Client: The target is glutathione peroxidase from Caldimonas brevitalea, possibly just one domain of it: MPDRLSIDPKSPHHIAAVFQHEVAIRFNGKERFDVEEYCISEGWIRVPAGKTLDRKGKPLMIKLKGKVEASYK

The starting antibody Fv, numbered sequentially along each chain: VH: EVQLVESGGGVVQPGGSLRLSCAVSGFTSSRYDLHWVRQAPGKGLDWVSLIRGDNGKTYYADSVKGRFTISRDSSKNSLYLQMNSLRTEDTALYYCAKEFGWLYGRGPKALNIWGQGTMVTVSS VL: DIQMTQSPSSLSASVGDRVTITCRASQSIDDDLNWYQQKPGKAPKLLIYVASTLNSGVPSRFSGSGSGTDFTLTISSLQPEDFATYYCQQSDSDPWTFGPGTKVDIK

Consultant: All structures and binding outcomes here are computed, not measured.

Client: The first trial takes heavy-chain tyrosine 32 to tryptophan and light-chain aspartate 92 to glutamine. What happens?

Consultant: It comes out behind the starting design in the prediction. Tyr32 grazes target Glu22 and Asp92 forms a salt bridge with target Lys56, but the mutant has no reliable pose to show which change matters.

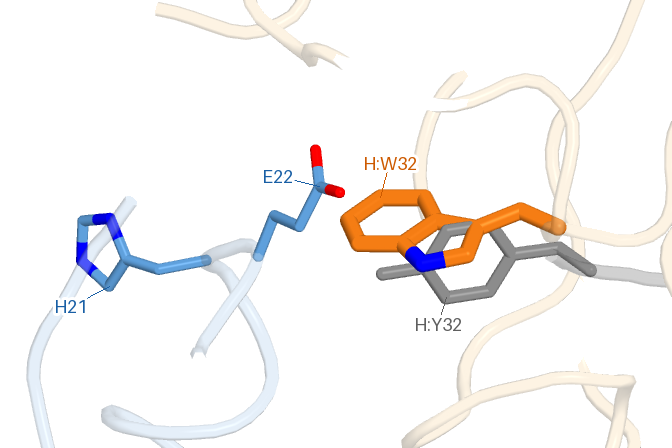
Heavy-chain tyrosine 32 to tryptophan near target His21 and Glu22, with the old side chain gray, the new one orange and target residues blue. Here and below, any dashes link polar atoms that lie close in one sampled model; the description keeps to bonds found in a majority of the models.

Client: What about heavy-chain tyrosine 104 to leucine and light-chain leucine 54 to phenylalanine?

Consultant: The prediction is about level, so the start remains the incumbent. Leu104 rests against target Phe33 as tyrosine does, suggesting that this contact needs no ring. Either light-chain residue only brushes target Ala16.

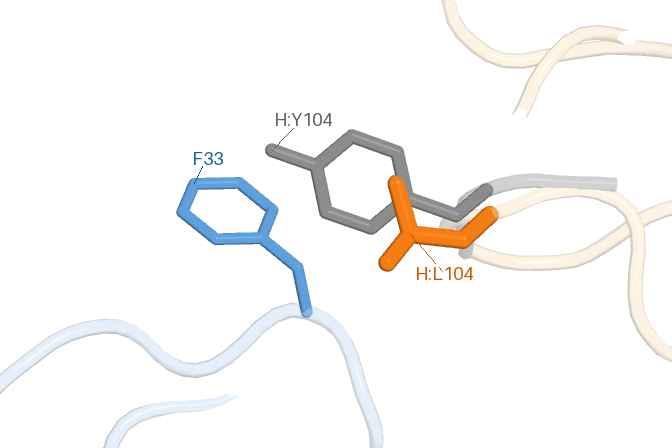
Heavy-chain tyrosine 104 to leucine beside target Phe33.

Client: And heavy-chain threonine 28 to arginine, with light-chain threonine 53 to tyrosine?

Consultant: That pair comes out ahead and becomes the incumbent. Arg28, in CDR-H1, keeps the backbone hydrogen bond to target Glu22 and takes over salt bridges to target Glu22 and Glu31 from heavy-chain Arg31, though it lies near the target's positive Lys73. The larger Tyr53 extends its packing from target Pro9 to Lys10. Either could explain the gain.

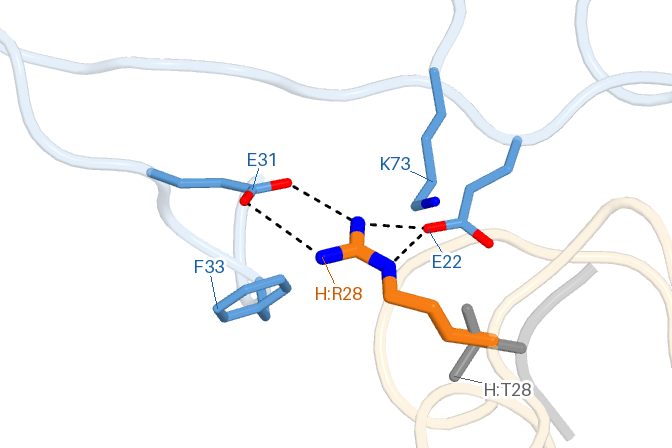
Heavy-chain threonine 28 to arginine among target Glu22, Glu31, Phe33 and Lys73.

Client: Suppose heavy-chain arginine 28 goes to threonine, aspartate 33 to asparagine and leucine 103 to glycine?

Consultant: They finish roughly even with the incumbent and are not kept. The salt bridges from Arg28 go, as do Asp33's bridge to target Arg55 and Leu103's packing on target Phe33. Heavy-chain Arg31 shifts to target Glu22 and the Val23 backbone, perhaps compensating.

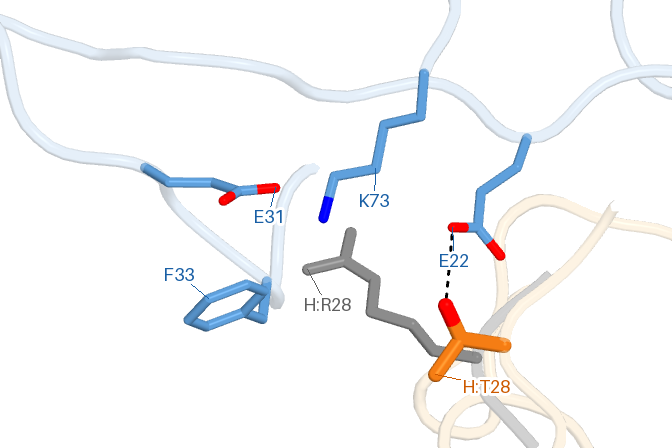
Heavy-chain arginine 28 to threonine near target Glu22, Glu31 and Lys73.

Client: How about heavy-chain aspartate 54 to tyrosine, asparagine 55 to tyrosine and tryptophan 102 to leucine?

Consultant: This falls far behind, with no dependable pose. The two CDR-H2 residues only skim the target, whereas Trp102 in CDR-H3 fills a hydrophobic patch including target Ile7, Phe19, Val23 and Ile25, and hydrogen-bonds to the target's Val35 backbone. Leucine is smaller and has no side-chain donor, making it the likeliest cause.

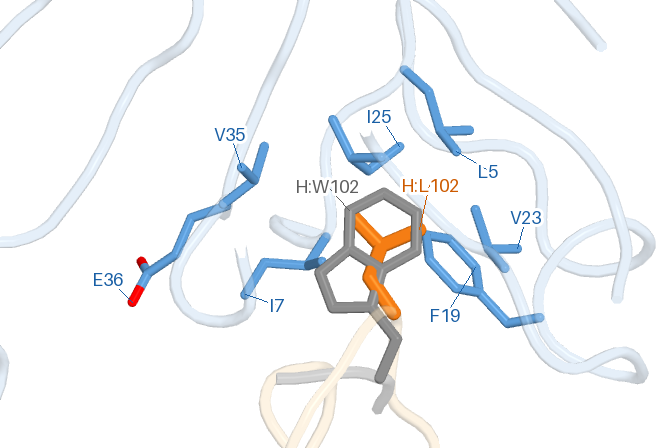
Heavy-chain tryptophan 102 to leucine among target Ile7, Phe19, Val23, Ile25 and Val35.

Client: Heavy-chain arginine 31 to isoleucine, aspartate 33 to glutamate and glycine 101 to methionine?

Consultant: The prediction puts that far behind and cannot place it convincingly. In the incumbent, Arg31 lies against target Phe33, Asp33 pairs with target Arg55, and Gly101 grazes target Ile7. Those contacts don't single out a cause.

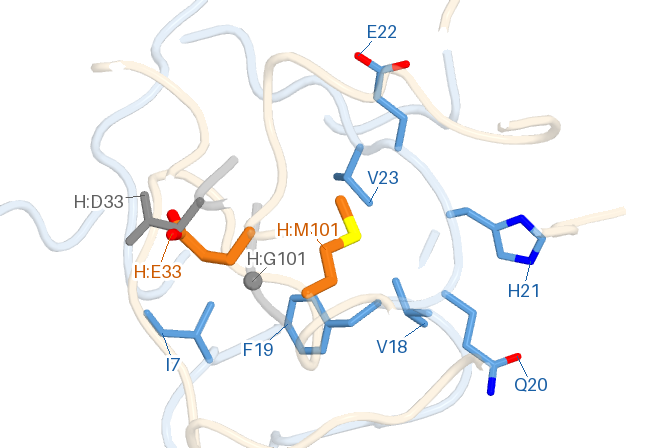
Heavy-chain glycine 101 to methionine and aspartate 33 to glutamate, with target Ile7, Phe19 and Glu22.

Client: What follows from heavy-chain tyrosine 59 to arginine and tyrosine 104 to phenylalanine?

Consultant: It comes out well behind, with an uncertain pose. Tyr59 packs against target Arg55, so arginine there may bring repulsion. Tyr104 contacts target Phe33, but its earlier tolerance of leucine makes phenylalanine the weaker suspect.

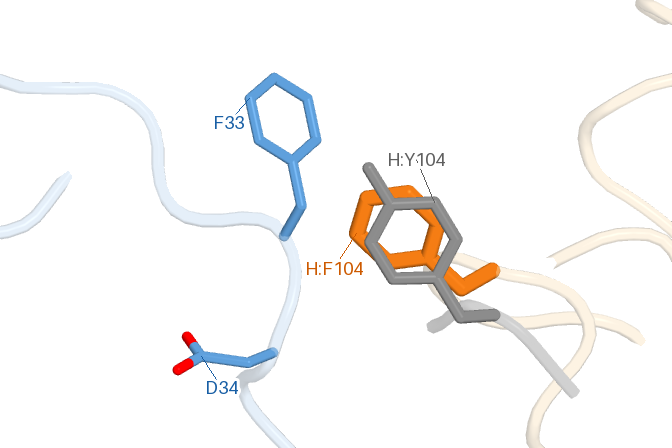
Heavy-chain tyrosine 104 to phenylalanine beside target Phe33 and Asp34.

Client: Take heavy-chain arginine 28 to isoleucine and light-chain tyrosine 49 to asparagine.

Consultant: The pair lands far behind, and no trustworthy pose emerges. Isoleucine cannot make the side-chain polar contacts that arginine or threonine offers target Glu22. Tyr49, a framework residue, covers target Pro9 and hydrogen-bonds to target His14, which the shorter asparagine might not reach. Both could contribute.

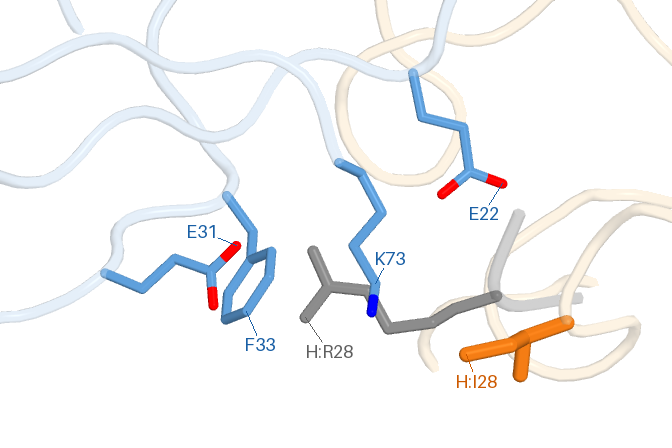
Heavy-chain arginine 28 to isoleucine near target Glu22, Glu31 and Lys73.

Client: What of heavy-chain glycine 101 to phenylalanine, glycine 105 to isoleucine and arginine 106 to serine?

Consultant: These move ahead in the prediction, and all enter the incumbent. Where the glycines made little or no contact, Phe101 packs against target Ile7, His14 and Phe19, and Ile105 against target Ile7 and Glu36. Ser106 replaces arginine's salt bridge to target Glu36 with backbone and side-chain hydrogen bonds. Burying more nonpolar surface plausibly helps, though no mutation is isolated.

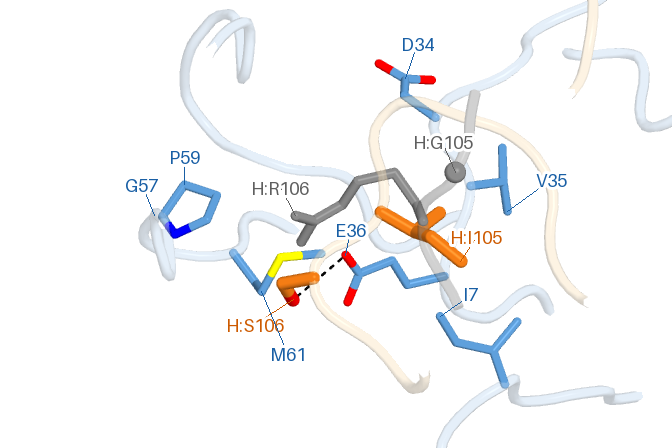
Heavy-chain arginine 106 to serine and glycine 105 to isoleucine near target Ile7, Glu36 and Pro59, with the old binder laid onto the new pose.

Client: Now heavy-chain phenylalanine 100 to glutamine and light-chain aspartate 32 to asparagine?

Consultant: It is essentially a tie, and the incumbent stays. Phe100 packs on target Phe19 and Gln20, while glutamine merely brushes Phe19, so this ring seems dispensable. The light-chain mutation loses only a faint contact with target Lys58.

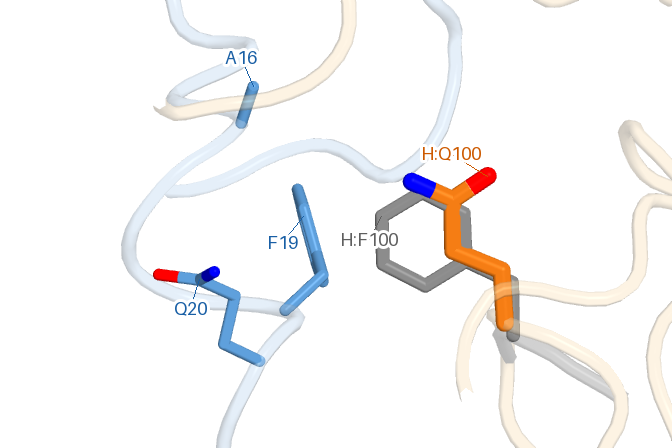
Heavy-chain phenylalanine 100 to glutamine beside target Ala16, Phe19 and Gln20.

Client: And heavy-chain glycine 53 to alanine, phenylalanine 100 to glutamine and tyrosine 104 to serine?

Consultant: That combination comes out behind. Position 53 has no lasting target contact either way, and Gln100 again just grazes target Phe19. Position 104 trades packing on target Asp34 for a hydrogen bond to target Glu36, while light-chain Ser93 loses its bond to target Lys56. These exchanges don't clearly explain the drop.

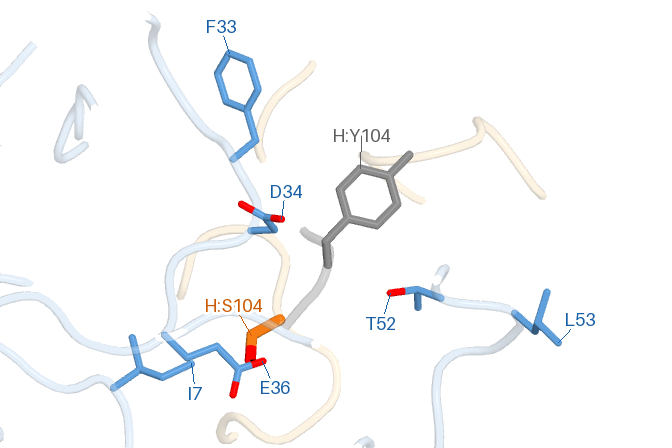
Heavy-chain tyrosine 104 to serine near target Phe33, Asp34 and Glu36.

Client: How do heavy-chain phenylalanine 100 to glutamine, leucine 103 to proline and tyrosine 104 to serine fare?

Consultant: They come out ahead and make the new incumbent. Gln100 packs against target Phe19, and Ser104 now sits on target Ile7. Nearby, heavy-chain Ile105 gains a backbone hydrogen bond to target Glu36 and reaches target Met61. Pro103 hardly meets the target, much like leucine. Since the previous trial shares the other two mutations, proline may help by shaping the loop, although that trial also carries Ala53.

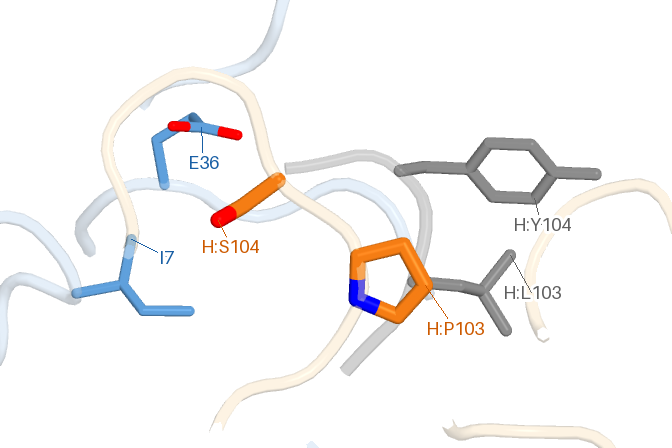
Heavy-chain tyrosine 104 to serine and leucine 103 to proline near target Ile7 and Glu36, with the old binder laid onto the new pose.

Client: What about heavy-chain aspartate 33 to tryptophan and serine 106 to histidine, with light-chain aspartate 92 to tryptophan?

Consultant: The prediction leaves this far behind. His106 keeps the hydrogen bonds to target Glu36 and adds packing on target Met61. Neither tryptophan finds a steady contact, however, and the aspartates' salt bridges to target Arg55 and Lys56 vanish, as does heavy-chain Glu99's bridge to Arg55. The added bulk may disturb that side of the interface.

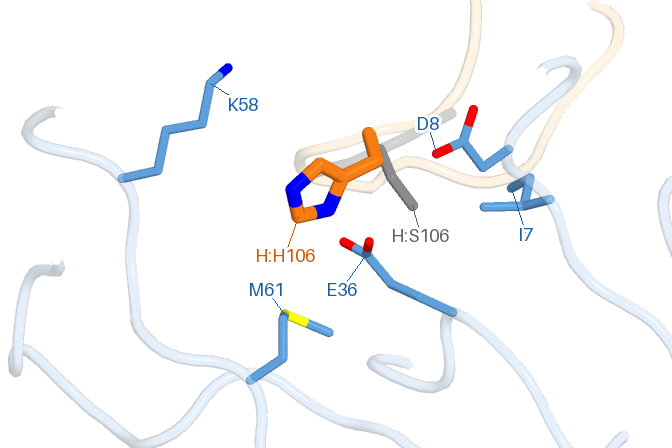
Heavy-chain serine 106 to histidine near target Asp8, Glu36 and Met61.

Client: Heavy-chain aspartate 33 to tyrosine and histidine 35 to aspartate, plus light-chain tyrosine 53 to arginine?

Consultant: Those trail by a wide margin, without a credible pose. Asp33 pairs with target Arg55, which His35 only skims. Light-chain Tyr53 covers target Pro9 and Lys10, so arginine would swap a ring for a positive charge beside a lysine, one possible cause.

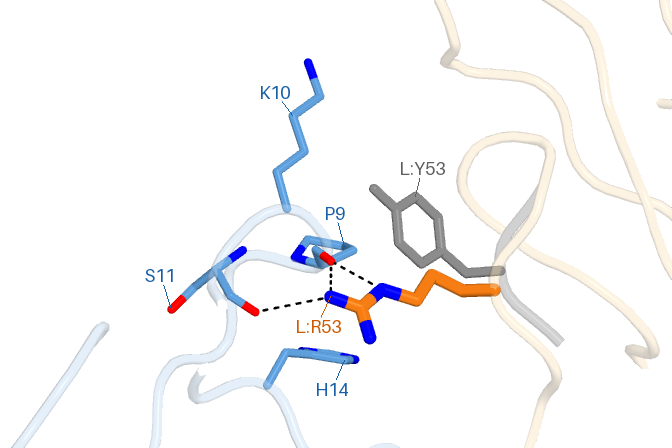
Light-chain tyrosine 53 to arginine beside target Pro9, Lys10 and His14.

Client: What happens with heavy-chain lysine 57 to arginine, glutamine 100 to aspartate and phenylalanine 101 to tyrosine?

Consultant: It comes out far behind, and the pose shifts. Tyr101 leaves phenylalanine's site at target Ile7 and His14, lying against target Glu22 with a backbone hydrogen bond to target Phe19. Heavy-chain Trp102 loses target Val23, Ile25 and its bond to Val35. Asp100 only brushes the target, and position 57 loses a faint contact. A hydroxyl or charge may fit poorly beside this hydrophobic patch.

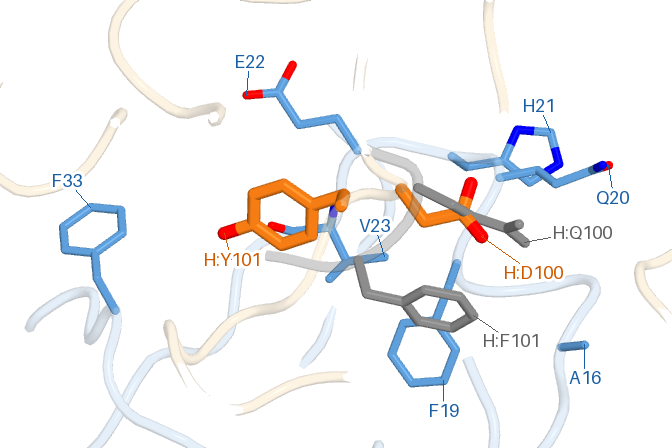
Heavy-chain phenylalanine 101 to tyrosine and glutamine 100 to aspartate near target Phe19, Gln20 and Glu22.

Client: And heavy-chain serine 104 to threonine, with light-chain serine 56 to isoleucine and aspartate 94 to arginine?

Consultant: This set ends up behind. Thr104 keeps target Ile7 and adds Glu36, but Ile56 loses serine's contacts with target Ala16 and Ala17, keeping only Gln20. Arg94 gives up a salt bridge to target Arg55 and may repel it, since heavy-chain contacts with Arg55 disappear too.

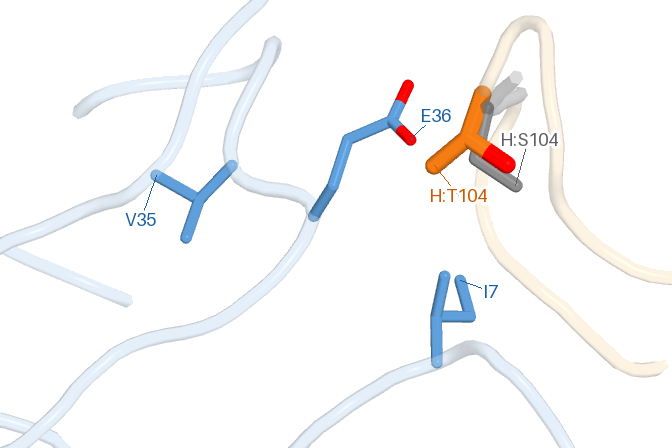
Heavy-chain serine 104 to threonine near target Ile7, Val35 and Glu36.

Client: What about heavy-chain glycine 53 to alanine and light-chain aspartate 92 to tyrosine?

Consultant: The pair comes out ahead and is carried forward. Neither new residue holds a target contact, Asp92's salt bridge to target Lys56 goes, and heavy-chain Leu50 and Arg52 leave target Arg55. The contacts don't explain this gain.

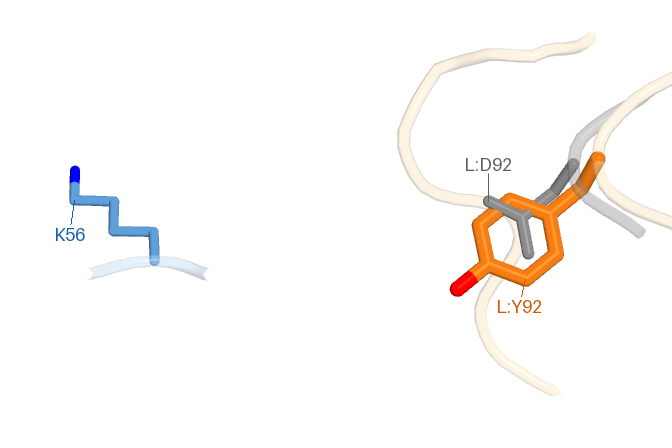
Light-chain aspartate 92 to tyrosine near target Lys56.

Client: Which design is best overall?

Consultant: That last one, which comes out far ahead of the start and has a confidently predicted interface. It carries heavy-chain Arg28, Ala53, Gln100, Phe101, Pro103, Ser104, Ile105 and Ser106, and light-chain Tyr53 and Tyr92.

Its sequence: VH: EVQLVESGGGVVQPGGSLRLSCAVSGFRSSRYDLHWVRQAPGKGLDWVSLIRADNGKTYYADSVKGRFTISRDSSKNSLYLQMNSLRTEDTALYYCAKEQFWPSISGPKALNIWGQGTMVTVSS VL: DIQMTQSPSSLSASVGDRVTITCRASQSIDDDLNWYQQKPGKAPKLLIYVASYLNSGVPSRFSGSGSGTDFTLTISSLQPEDFATYYCQQSYSDPWTFGPGTKVDIK

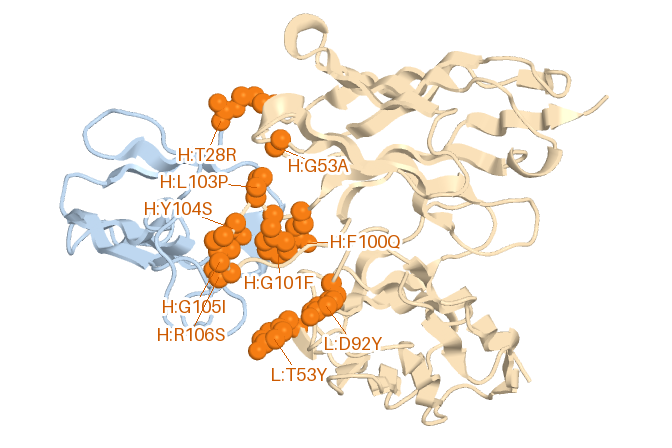
The final complex, with the target pale blue, the binder pale orange and side chains that differ from the start as orange spheres.

Client: So what does this target want from a binder?

Consultant: The predictions favor a hydrophobic CDR-H3 core: heavy-chain Phe101 and Trp102 over the patch around target Ile7 and Phe19, and Ile105 against target Pro48, Pro59 and Met61. Around it they favor proline at heavy-chain 103 together with serine at 104, and hydrogen bonds from 105 and 106 to target Glu36.

At the edges, they favor a polar or positive heavy-chain residue 28 facing target Glu22, light-chain Tyr49 and Tyr53 along the target's Pro9 to His14 loop, light-chain Asp31 opposite target Lys10, and a small light-chain residue 56 against the target helix at Ala16.

Although most evidence comes from combined mutations, the predictions argue against shrinking heavy-chain Trp102, adding a hydroxyl at heavy-chain 101 alongside an acid at 100, enlarging heavy-chain Asp33, or placing arginine near target Lys10 or Arg55. Salt bridges to target Arg55 and Lys56 appear optional, since the best design has neither.